User: Which surface does this nanobody cover on its target, 50S ribosomal protein L7ae from an Oscillospiraceae bacterium?

Target: MPNDRFLSLLGLARRAGKISLGFDSSVGSAIKKESALILTTKDISPKSMKELRYALTQCQVDIFEIPYDIDDMRSAVGKAVRIVSVNDGGFAAQARQLLNAVKGEE

Starting nanobody: QVQLQESGGGLVQAGGSLRLSCAASGTTRIFESMGWYRQAPGKERELVAGITKYLLTGYADSVKSRFTISRDNAKNTVYLQMNSLKPEDTAVYYCAAPLDPAGEDEYWGQGTQVTVSS

Co-folded model of the target and the binder:
């Protein structure tokens, strides 16, 4: 998993200080209008997803499910979290492009 | 021992260009990412540009469109082309590479001074 282009990009975004990790930090970034994209892992529970959407009711930010689990996130960004916020338009645009390519390959 | 060595810094007039290089030695490893950071006096060190081993890049807002990061994996070297330089770009520029893909520890170079005069 560390060799994956998408996970490598998230690692870079973390080092750039452009990623928020976990539910509270990600919602905080979205409320402050710092979030360009919210990502959720494939193993997020329906309850957690519902709580996230409710917390983001007043926010105009996309939520994308990624084909990675919490263990992949620990390996890529150093913390076992299921929700992250990408807080930069450039990183978010690249993340969207990579996610579209993955979906096209399936 | 892994060592990162920066070069290419110097004094340049506003509007000018510089190209920084950072060569990694003491390893054959292709780092997951490499990056350029800068620190001006009295300020925190900030990421200027980073690049993954897959050549995906990220830039600080203050340098977008003016700076370009690239890497040559065969030479284990990363470059920063700095165009349209401004006095605000004056800083010590550091090359960095992560020790561990998921970890927070990094190898750091000694730094190279870039001074942009009016």
């Amino acid at each position: 998993m560390p060799n994956d282009r998408f996970l490598s990009l998230l690692g870079l975004a973390r080092r750039a200080g452009k990623i928020s990790l976990g539910f509270d930090s990600s919602v905080g970034s979205a409320i402050k209008k710092e979030s360009a994209l919210i990502l959720t892992t494939k193993d997020i529970s329906p309850k957690s997803m519902k709580e996230l959407r409710y917390a983001l009711t007043q926010c105009q930010v996309d939520i994308f499910e990624i084909p990675y689990d919490i263990d992949d996130m620990r390996s890529a960004v150093g913390k076992a979290v299921r929700i992250v916020s990408v807080n930069d338009g450039g990183f978010a645009a690249q993340a969207r492009q990579l996610l579209n390519a993955v979906k096209g390959e399936e | 021992q892994v060592q990162l060595q920066e070069s290419g810094g110097g004094l340049v007039q506003a509007g000018g260009s510089l190209r920084l290089s950072c060569a990694a030695s003491g390893t054959t490893r292709i780092f997951e990412s490499m990056g350029w950071y800068r620190q001006a006096p009295g300020k925190e060190r900030e990421l200027v540009a980073g690049i993954t081993k897959y050549l995906l890049t990220g830039y600080a807002d203050s340098v977008k469109s003016r700076f370009t990061i690239s890497r040559d994996n065969a030479k284990n070297t990363v470059y920063l082309q700095m165009n349209s330089l401004k006095p605000e770009d004056t800083a010590v520029y550091y090359c960095a590479a992560p020790l561990d893909p998921a970890g927070e520890d990094e190898y750091w170079g000694q730094g190279t001074q870039v001074t942009v005069s009016s």

Advisor: A mostly helical patch, running from the target's Asn3 past Ser8 and Leu12 to Ala16, with Gln94 alongside. Nothing here is measured in a lab; structures and outcomes alike are computed. Numbering is sequential along each chain, not by an antibody scheme. Each step edits the parent sequence, the best binder so far.

User: Assume we put asparagine in place of Ser33, serine in place of Gly58 and asparagine in place of Gly103. The originals graze target Leu12, Arg15 and Phe91. Is binding predicted to drop?

Advisor: Yes, sharply, and no reliable pose emerges. All three grow, so crowding is plausible, but none can be singled out.

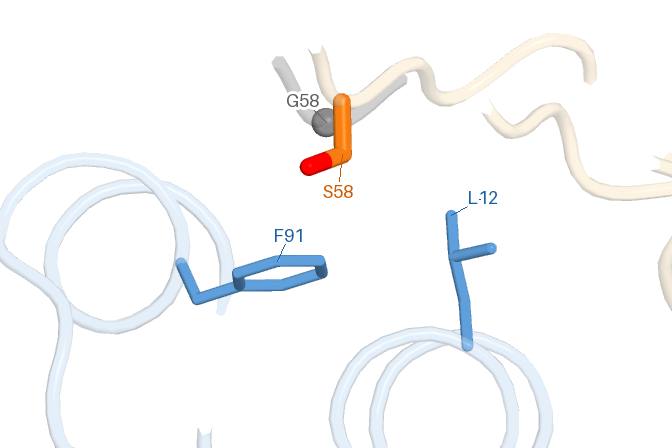
Serine in place of Gly58 near target Leu12 and Phe91, with old side chains gray, new ones orange and target residues blue. Only one of the repeated predictions is pictured each time, with dashes for its possible hydrogen bonds; the description keeps to bonds found in a majority of the models.

User: Could tryptophan in place of CDR2's Ile51, which brushes target Leu12, weaken the interaction?

Advisor: Yes, it likely weakens it greatly, leaving no convincing complex. The large ring may distort the base of CDR2.

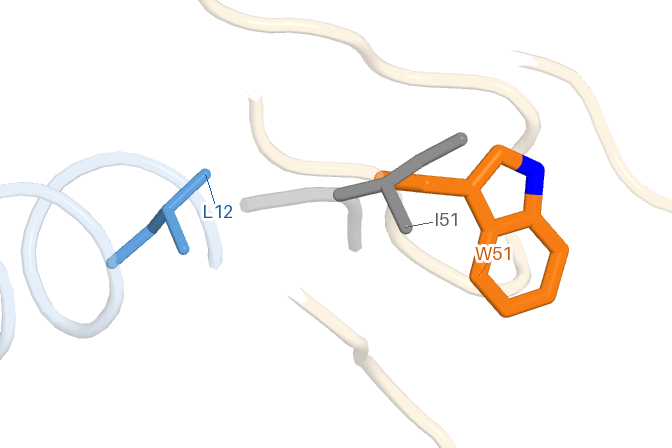
Tryptophan in place of Ile51, near target Leu12.

User: Leu56 rests against target Arg5 and Leu9, while Gly103 skims Arg15. Is a variant with glutamate in place of Leu56 and tryptophan in place of Gly103 worse?

Advisor: Yes, far worse by prediction, with no dependable pose. Charge beside target Leu9 could be costly, as could the added bulk.

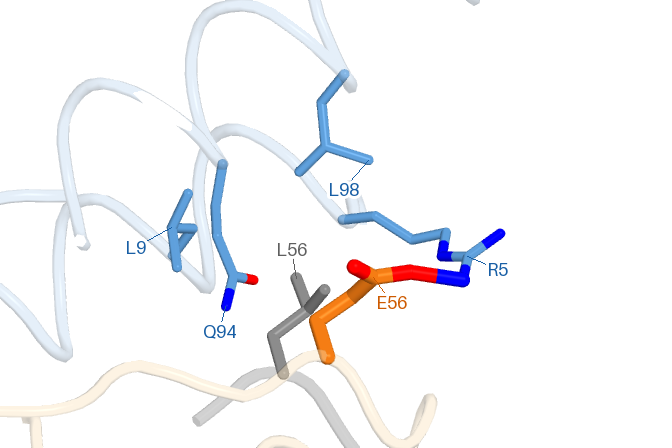
Glutamate in place of Leu56, with target Arg5, Leu9, Gln94 and Leu98.

User: CDR3's Asp100 has no lasting target contact. With asparagine in place of Asp100, does the nanobody bind more tightly?

Advisor: Yes, it is predicted to, and this becomes the parent sequence. Asn100 only grazes target Arg15, but binder Pro101 now meets target Ala76, and binder Ala102 hydrogen-bonds to target Ser75, backbone to backbone. Removing the charge may let CDR3 settle differently.

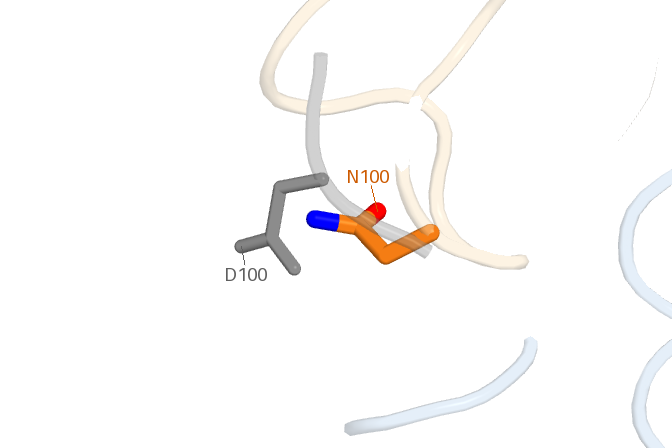
Asparagine in place of Asp100, the old binder overlaid on the new pose, with no target residue near enough to draw.

User: Tyr54 lies against target Asn3, Asp4, Arg5 and Ser8, hydrogen-bonding to the backbone of the first two. Gly58 brushes target Leu12 and Phe91. Sort leucine in place of Tyr54 plus arginine in place of Gly58: stronger, weaker or unchanged?

Advisor: Much weaker, as modelled, without a credible pose. Leucine lacks tyrosine's ring and hydroxyl, and arginine may not fit.

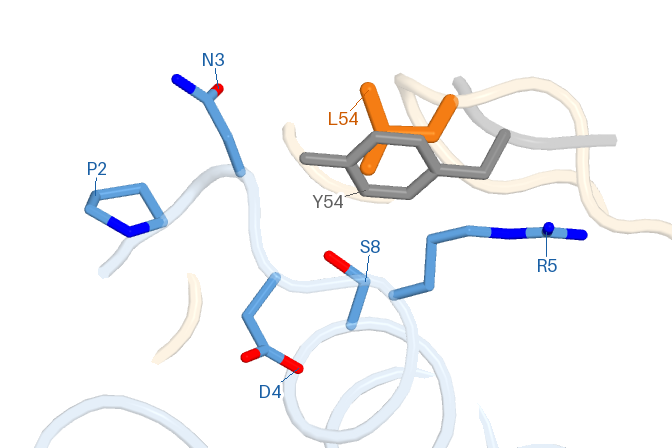
Leucine in place of Tyr54, with target Pro2 through Arg5 and Ser8.

User: Thr52 sits against target Ser8 and Leu12, and Thr57's backbone hydrogen-bonds to target Gln94. With alanine in place of Thr52 and phenylalanine in place of Thr57, is binding predicted to drop?

Advisor: Yes, steeply, and the pose becomes uncertain. Alanine may leave a gap against the helix, though the edits are not separated.

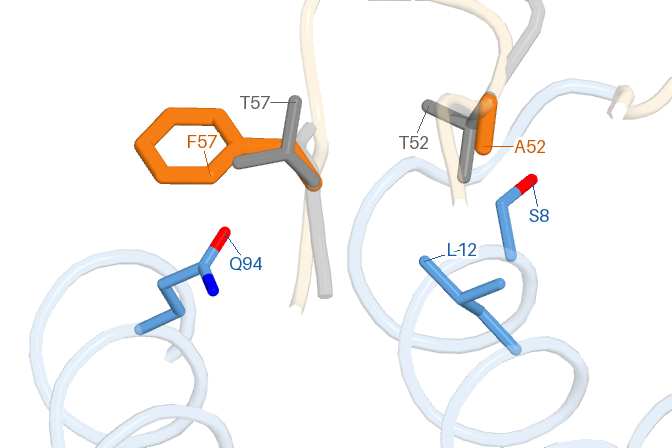
Alanine in place of Thr52 and phenylalanine in place of Thr57, with target Ser8, Leu12 and Gln94.

User: Gly50 skims target Leu12, and Leu56 contacts Arg5 and Leu9. Could isoleucine in place of Gly50 and lysine in place of Leu56 weaken the interaction?

Advisor: Yes, severely, the prediction suggests, with no trustworthy pose. Either charge at 56 accompanies a loss, hinting at a hydrophobic preference, although both variants also enlarge a glycine.

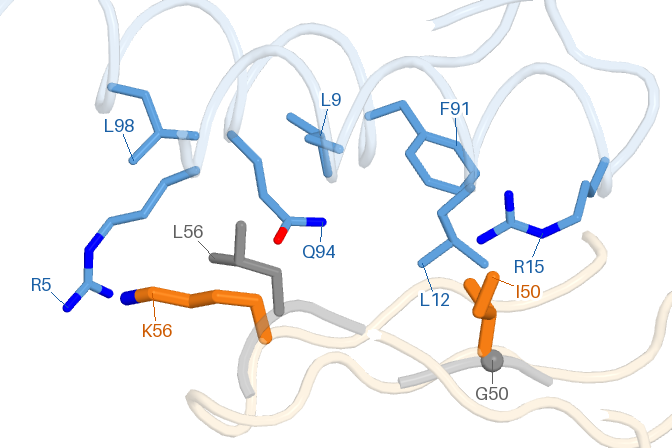
Lysine in place of Leu56 and isoleucine in place of Gly50, overlaid on the earlier pose near target Arg5, Leu9 and Leu12.

User: In CDR3, Leu99 has no steady contact. Pro101 touches target Ser8 and Ala76, its backbone hydrogen-bonding to Arg15. Is a variant with tyrosine in place of both Leu99 and Pro101 worse?

Advisor: No, it is predicted to be better and becomes the parent sequence. Tyr101 keeps those contacts, adds target Leu7 and Ser75, and hydrogen-bonds to the backbone of Pro2 and Asp4. A ring with a polar tip seems suited to this space. Tyr99 makes no steady contact, but could contribute indirectly.

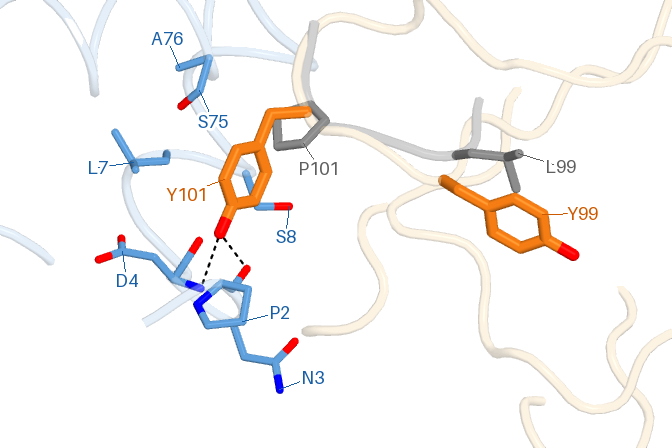
Tyrosines in place of Leu99 and Pro101, with target Pro2, Asp4, Leu7, Ser8, Ser75 and Ala76.

User: Thr52, Tyr54 and Tyr101 all touch target Ser8. Do histidine in place of Thr52, threonine in place of Tyr54 and histidine in place of Tyr101 give tighter binding?

Advisor: No, predicted binding is far looser, with no settled pose. The shorter replacements for both tyrosines probably cannot reach the target's backbone.

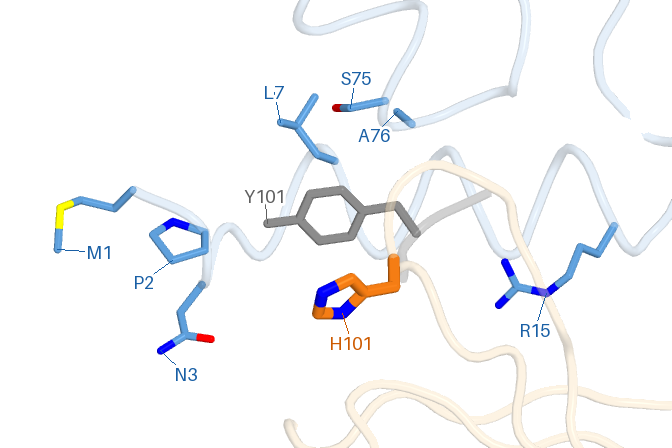
Histidine in place of Tyr101, overlaid on the earlier pose near target Pro2, Leu7, Ser75 and Ala76.

User: Ile51 grazes target Leu12, and Gly103 grazes Arg15. Is leucine in place of Ile51 with lysine in place of Gly103 stronger, weaker or unchanged?

Advisor: Weaker, by prediction. Leu51 still brushes target Leu12, while Lys103 holds no contact. Repulsion from target Arg15 is possible, but the contacts explain little.

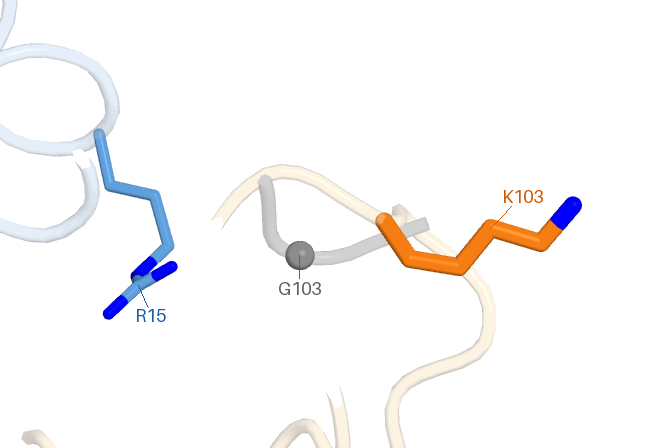
Lysine in place of Gly103, near target Arg15.

User: CDR1's Ser33 now hydrogen-bonds to target Arg15. Assume glutamate in place of Ser33. Is binding predicted to drop?

Advisor: Yes, it is. Glu33 lies against target Leu12 and forms a salt bridge with Arg15, but binder Tyr101 loses its backbone bond to that arginine. In this parent sequence, the two may compete.

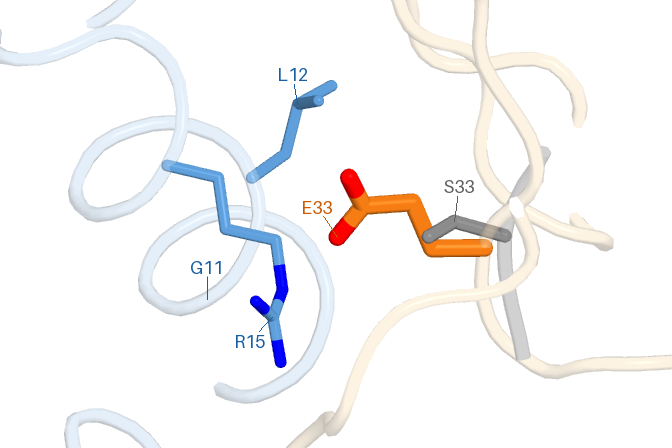
Glutamate in place of Ser33, with target Gly11, Leu12 and Arg15.

User: Lys53 hydrogen-bonds to target Asn3, Thr57's backbone bonds to Gln94, and Pro98 skims Arg15. Could arginine in place of Lys53, phenylalanine in place of Thr57 and valine in place of Pro98 weaken the interaction?

Advisor: Unlikely; they are expected to strengthen it, and all three join the parent sequence. Their contacts persist, and binder Tyr101 now also rests on target Asp4, leaving the cause unclear. Phe57 is tolerated here, which casts suspicion on Ala52 in the earlier pairing.

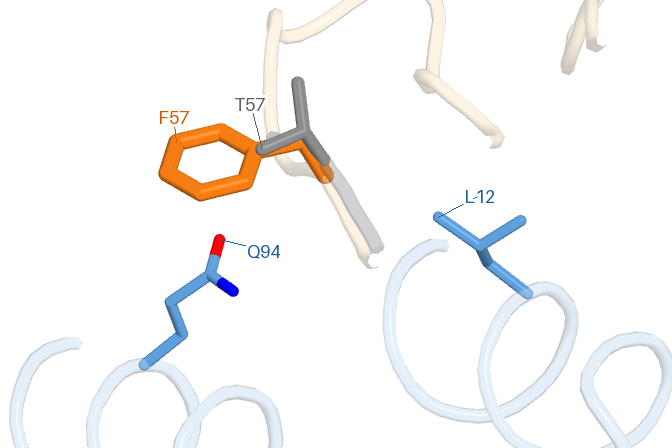
Phenylalanine in place of Thr57, with target Leu12 and Gln94.

User: Tyr54 still covers target Asn3 through Arg5 and Ser8, and Gly103 brushes Arg15. Is a variant with glutamate in place of both Tyr54 and Gly103 worse?

Advisor: Yes, much worse in the prediction. Glu54 forms a salt bridge with target Arg5 but gives up the backbone bonds and most of the packing. Glu103 has no stable contact. Binder Glu32 and Tyr101 gain contacts with target Asn3, apparently too little compensation.

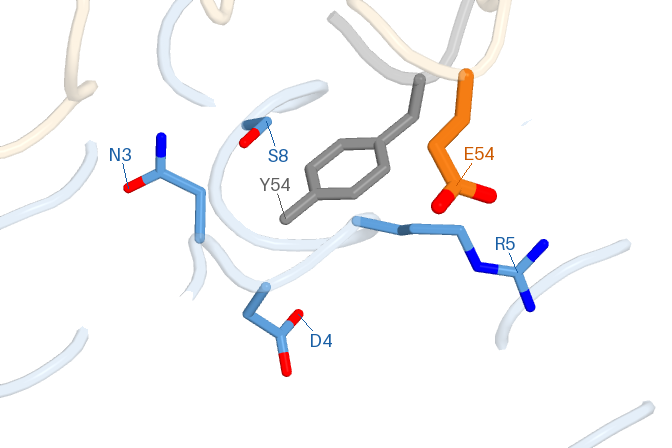
Glutamate in place of Tyr54, with target Asn3, Asp4, Arg5 and Ser8.

User: Ala102 lightly touches target Arg15, Ser75, Ala76 and Gly78. Does phenylalanine in place of Ala102 bind more tightly?

Advisor: No, about as tightly, as computed, so alanine stays. The ring lies against target Arg14, Arg15, Val77 and Gly78, while binder Tyr101 loses its packing against target Asp4. These changes may cancel.

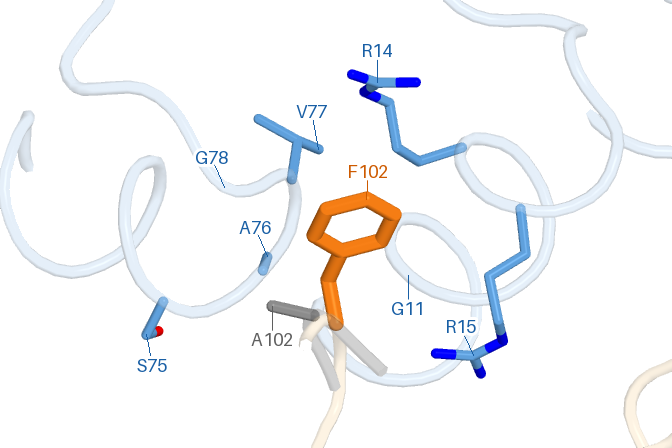
Phenylalanine in place of Ala102, with target Arg14, Arg15, Val77 and Gly78.

User: Ser33 bonds to target Arg15, Ile51 grazes Leu12, and Tyr101 spans the target's N-terminus and Ala76. How would you sort tryptophan in place of Ser33, tyrosine in place of Ile51 and asparagine in place of Tyr101?

Advisor: As a far weaker predicted binder, lacking a reliable pose. Crowding near target Leu12 and losing Tyr101's reach are both plausible causes.

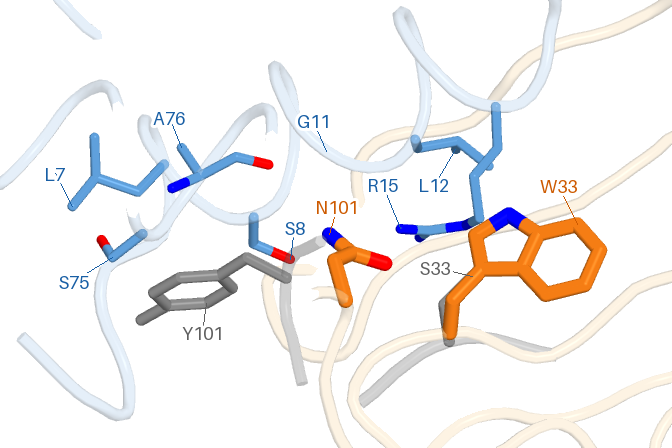
Asparagine in place of Tyr101 and tryptophan in place of Ser33, overlaid on the earlier pose near target Leu7, Leu12 and Arg15.

User: Gly50 skims target Leu12, while Arg53 and Tyr54 hydrogen-bond to Asn3. Assume tyrosine in place of both Gly50 and Arg53, and alanine in place of Tyr54. Is binding predicted to drop?

Advisor: Yes, heavily, with no convincing complex. A tyrosine next door may not replace Tyr54, and position 50 may lack room for a ring.

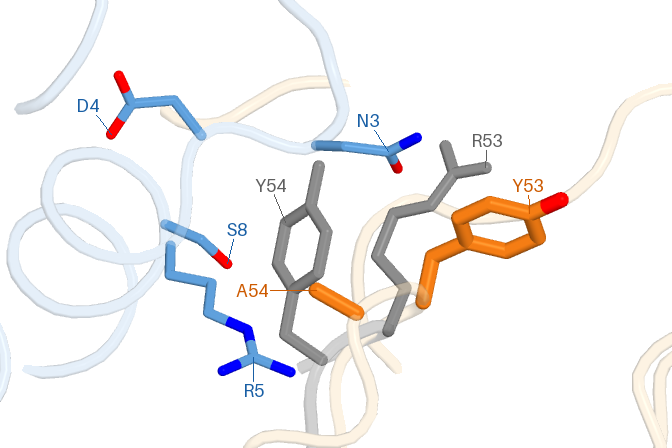
Alanine in place of Tyr54 and tyrosine in place of Arg53, with target Asn3, Asp4, Arg5 and Ser8.

User: Ser33 hydrogen-bonds to target Arg15, which Asn100 grazes. Could glutamate in place of Ser33 and aspartate in place of Asn100 weaken the interaction?

Advisor: Unlikely; the prediction strengthens, and both are kept. Glu33 forms its salt bridge with target Arg15, packs against Leu12 and hydrogen-bonds to its backbone. Asp100 only brushes the arginine. This time binder Tyr101 retains its backbone bond to Arg15, and Ala102 adds another. Glu33 alone lost ground earlier, and so did Asp100 relative to asparagine, so their value seems to depend on each other or on intervening edits.

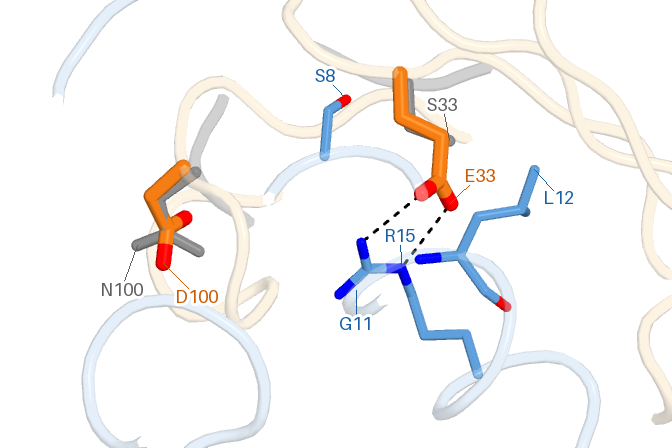
Glutamate in place of Ser33 and aspartate in place of Asn100, with target Ser8, Gly11, Leu12 and Arg15.

User: Which design is best overall, and what does this target want?

Advisor: That last variant, predicted to bind far better than the start. It carries Glu33, Arg53, Phe57, Val98, Tyr99 and Tyr101, with Asp100 restored.

Final nanobody: QVQLQESGGGLVQAGGSLRLSCAASGTTRIFEEMGWYRQAPGKERELVAGITRYLLFGYADSVKSRFTISRDNAKNTVYLQMNSLKPEDTAVYYCAAVYDYAGEDEYWGQGTQVTVSS

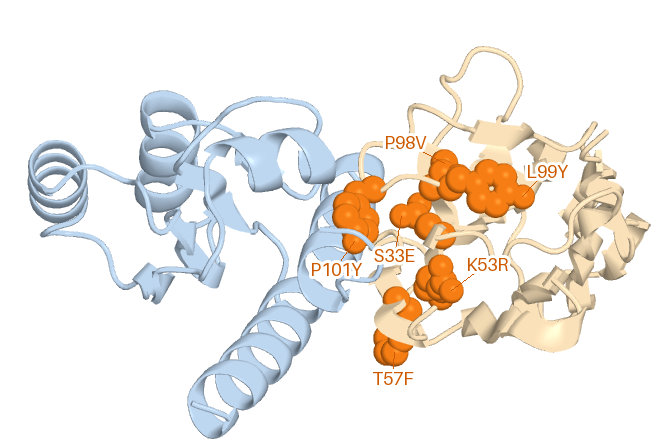
The final complex, target pale blue and binder pale orange, with side chains differing from the start as orange spheres.

The predictions favor tyrosines at binder positions 54 and 101, packing around target Ser8 and hydrogen-bonding to the N-terminal backbone. They favor compact Thr52 and hydrophobic Leu56 against the helix, with Glu32 bonding to target Ser8 and the backbone at 57 to target Gln94. Glu33 suits target Arg15 when CDR3's backbone also holds that arginine. In the framework, Leu47 covers target Ala16, while Asp61 and Lys64 pair with target Lys18 and Asp88.

They disfavor replacing either key tyrosine, putting charge at 56, adding bulk at 51, or enlarging Gly50, Gly58 or Gly103, though most of that evidence comes from combined edits. A new salt bridge is a poor predicted trade when it costs existing backbone hydrogen bonds.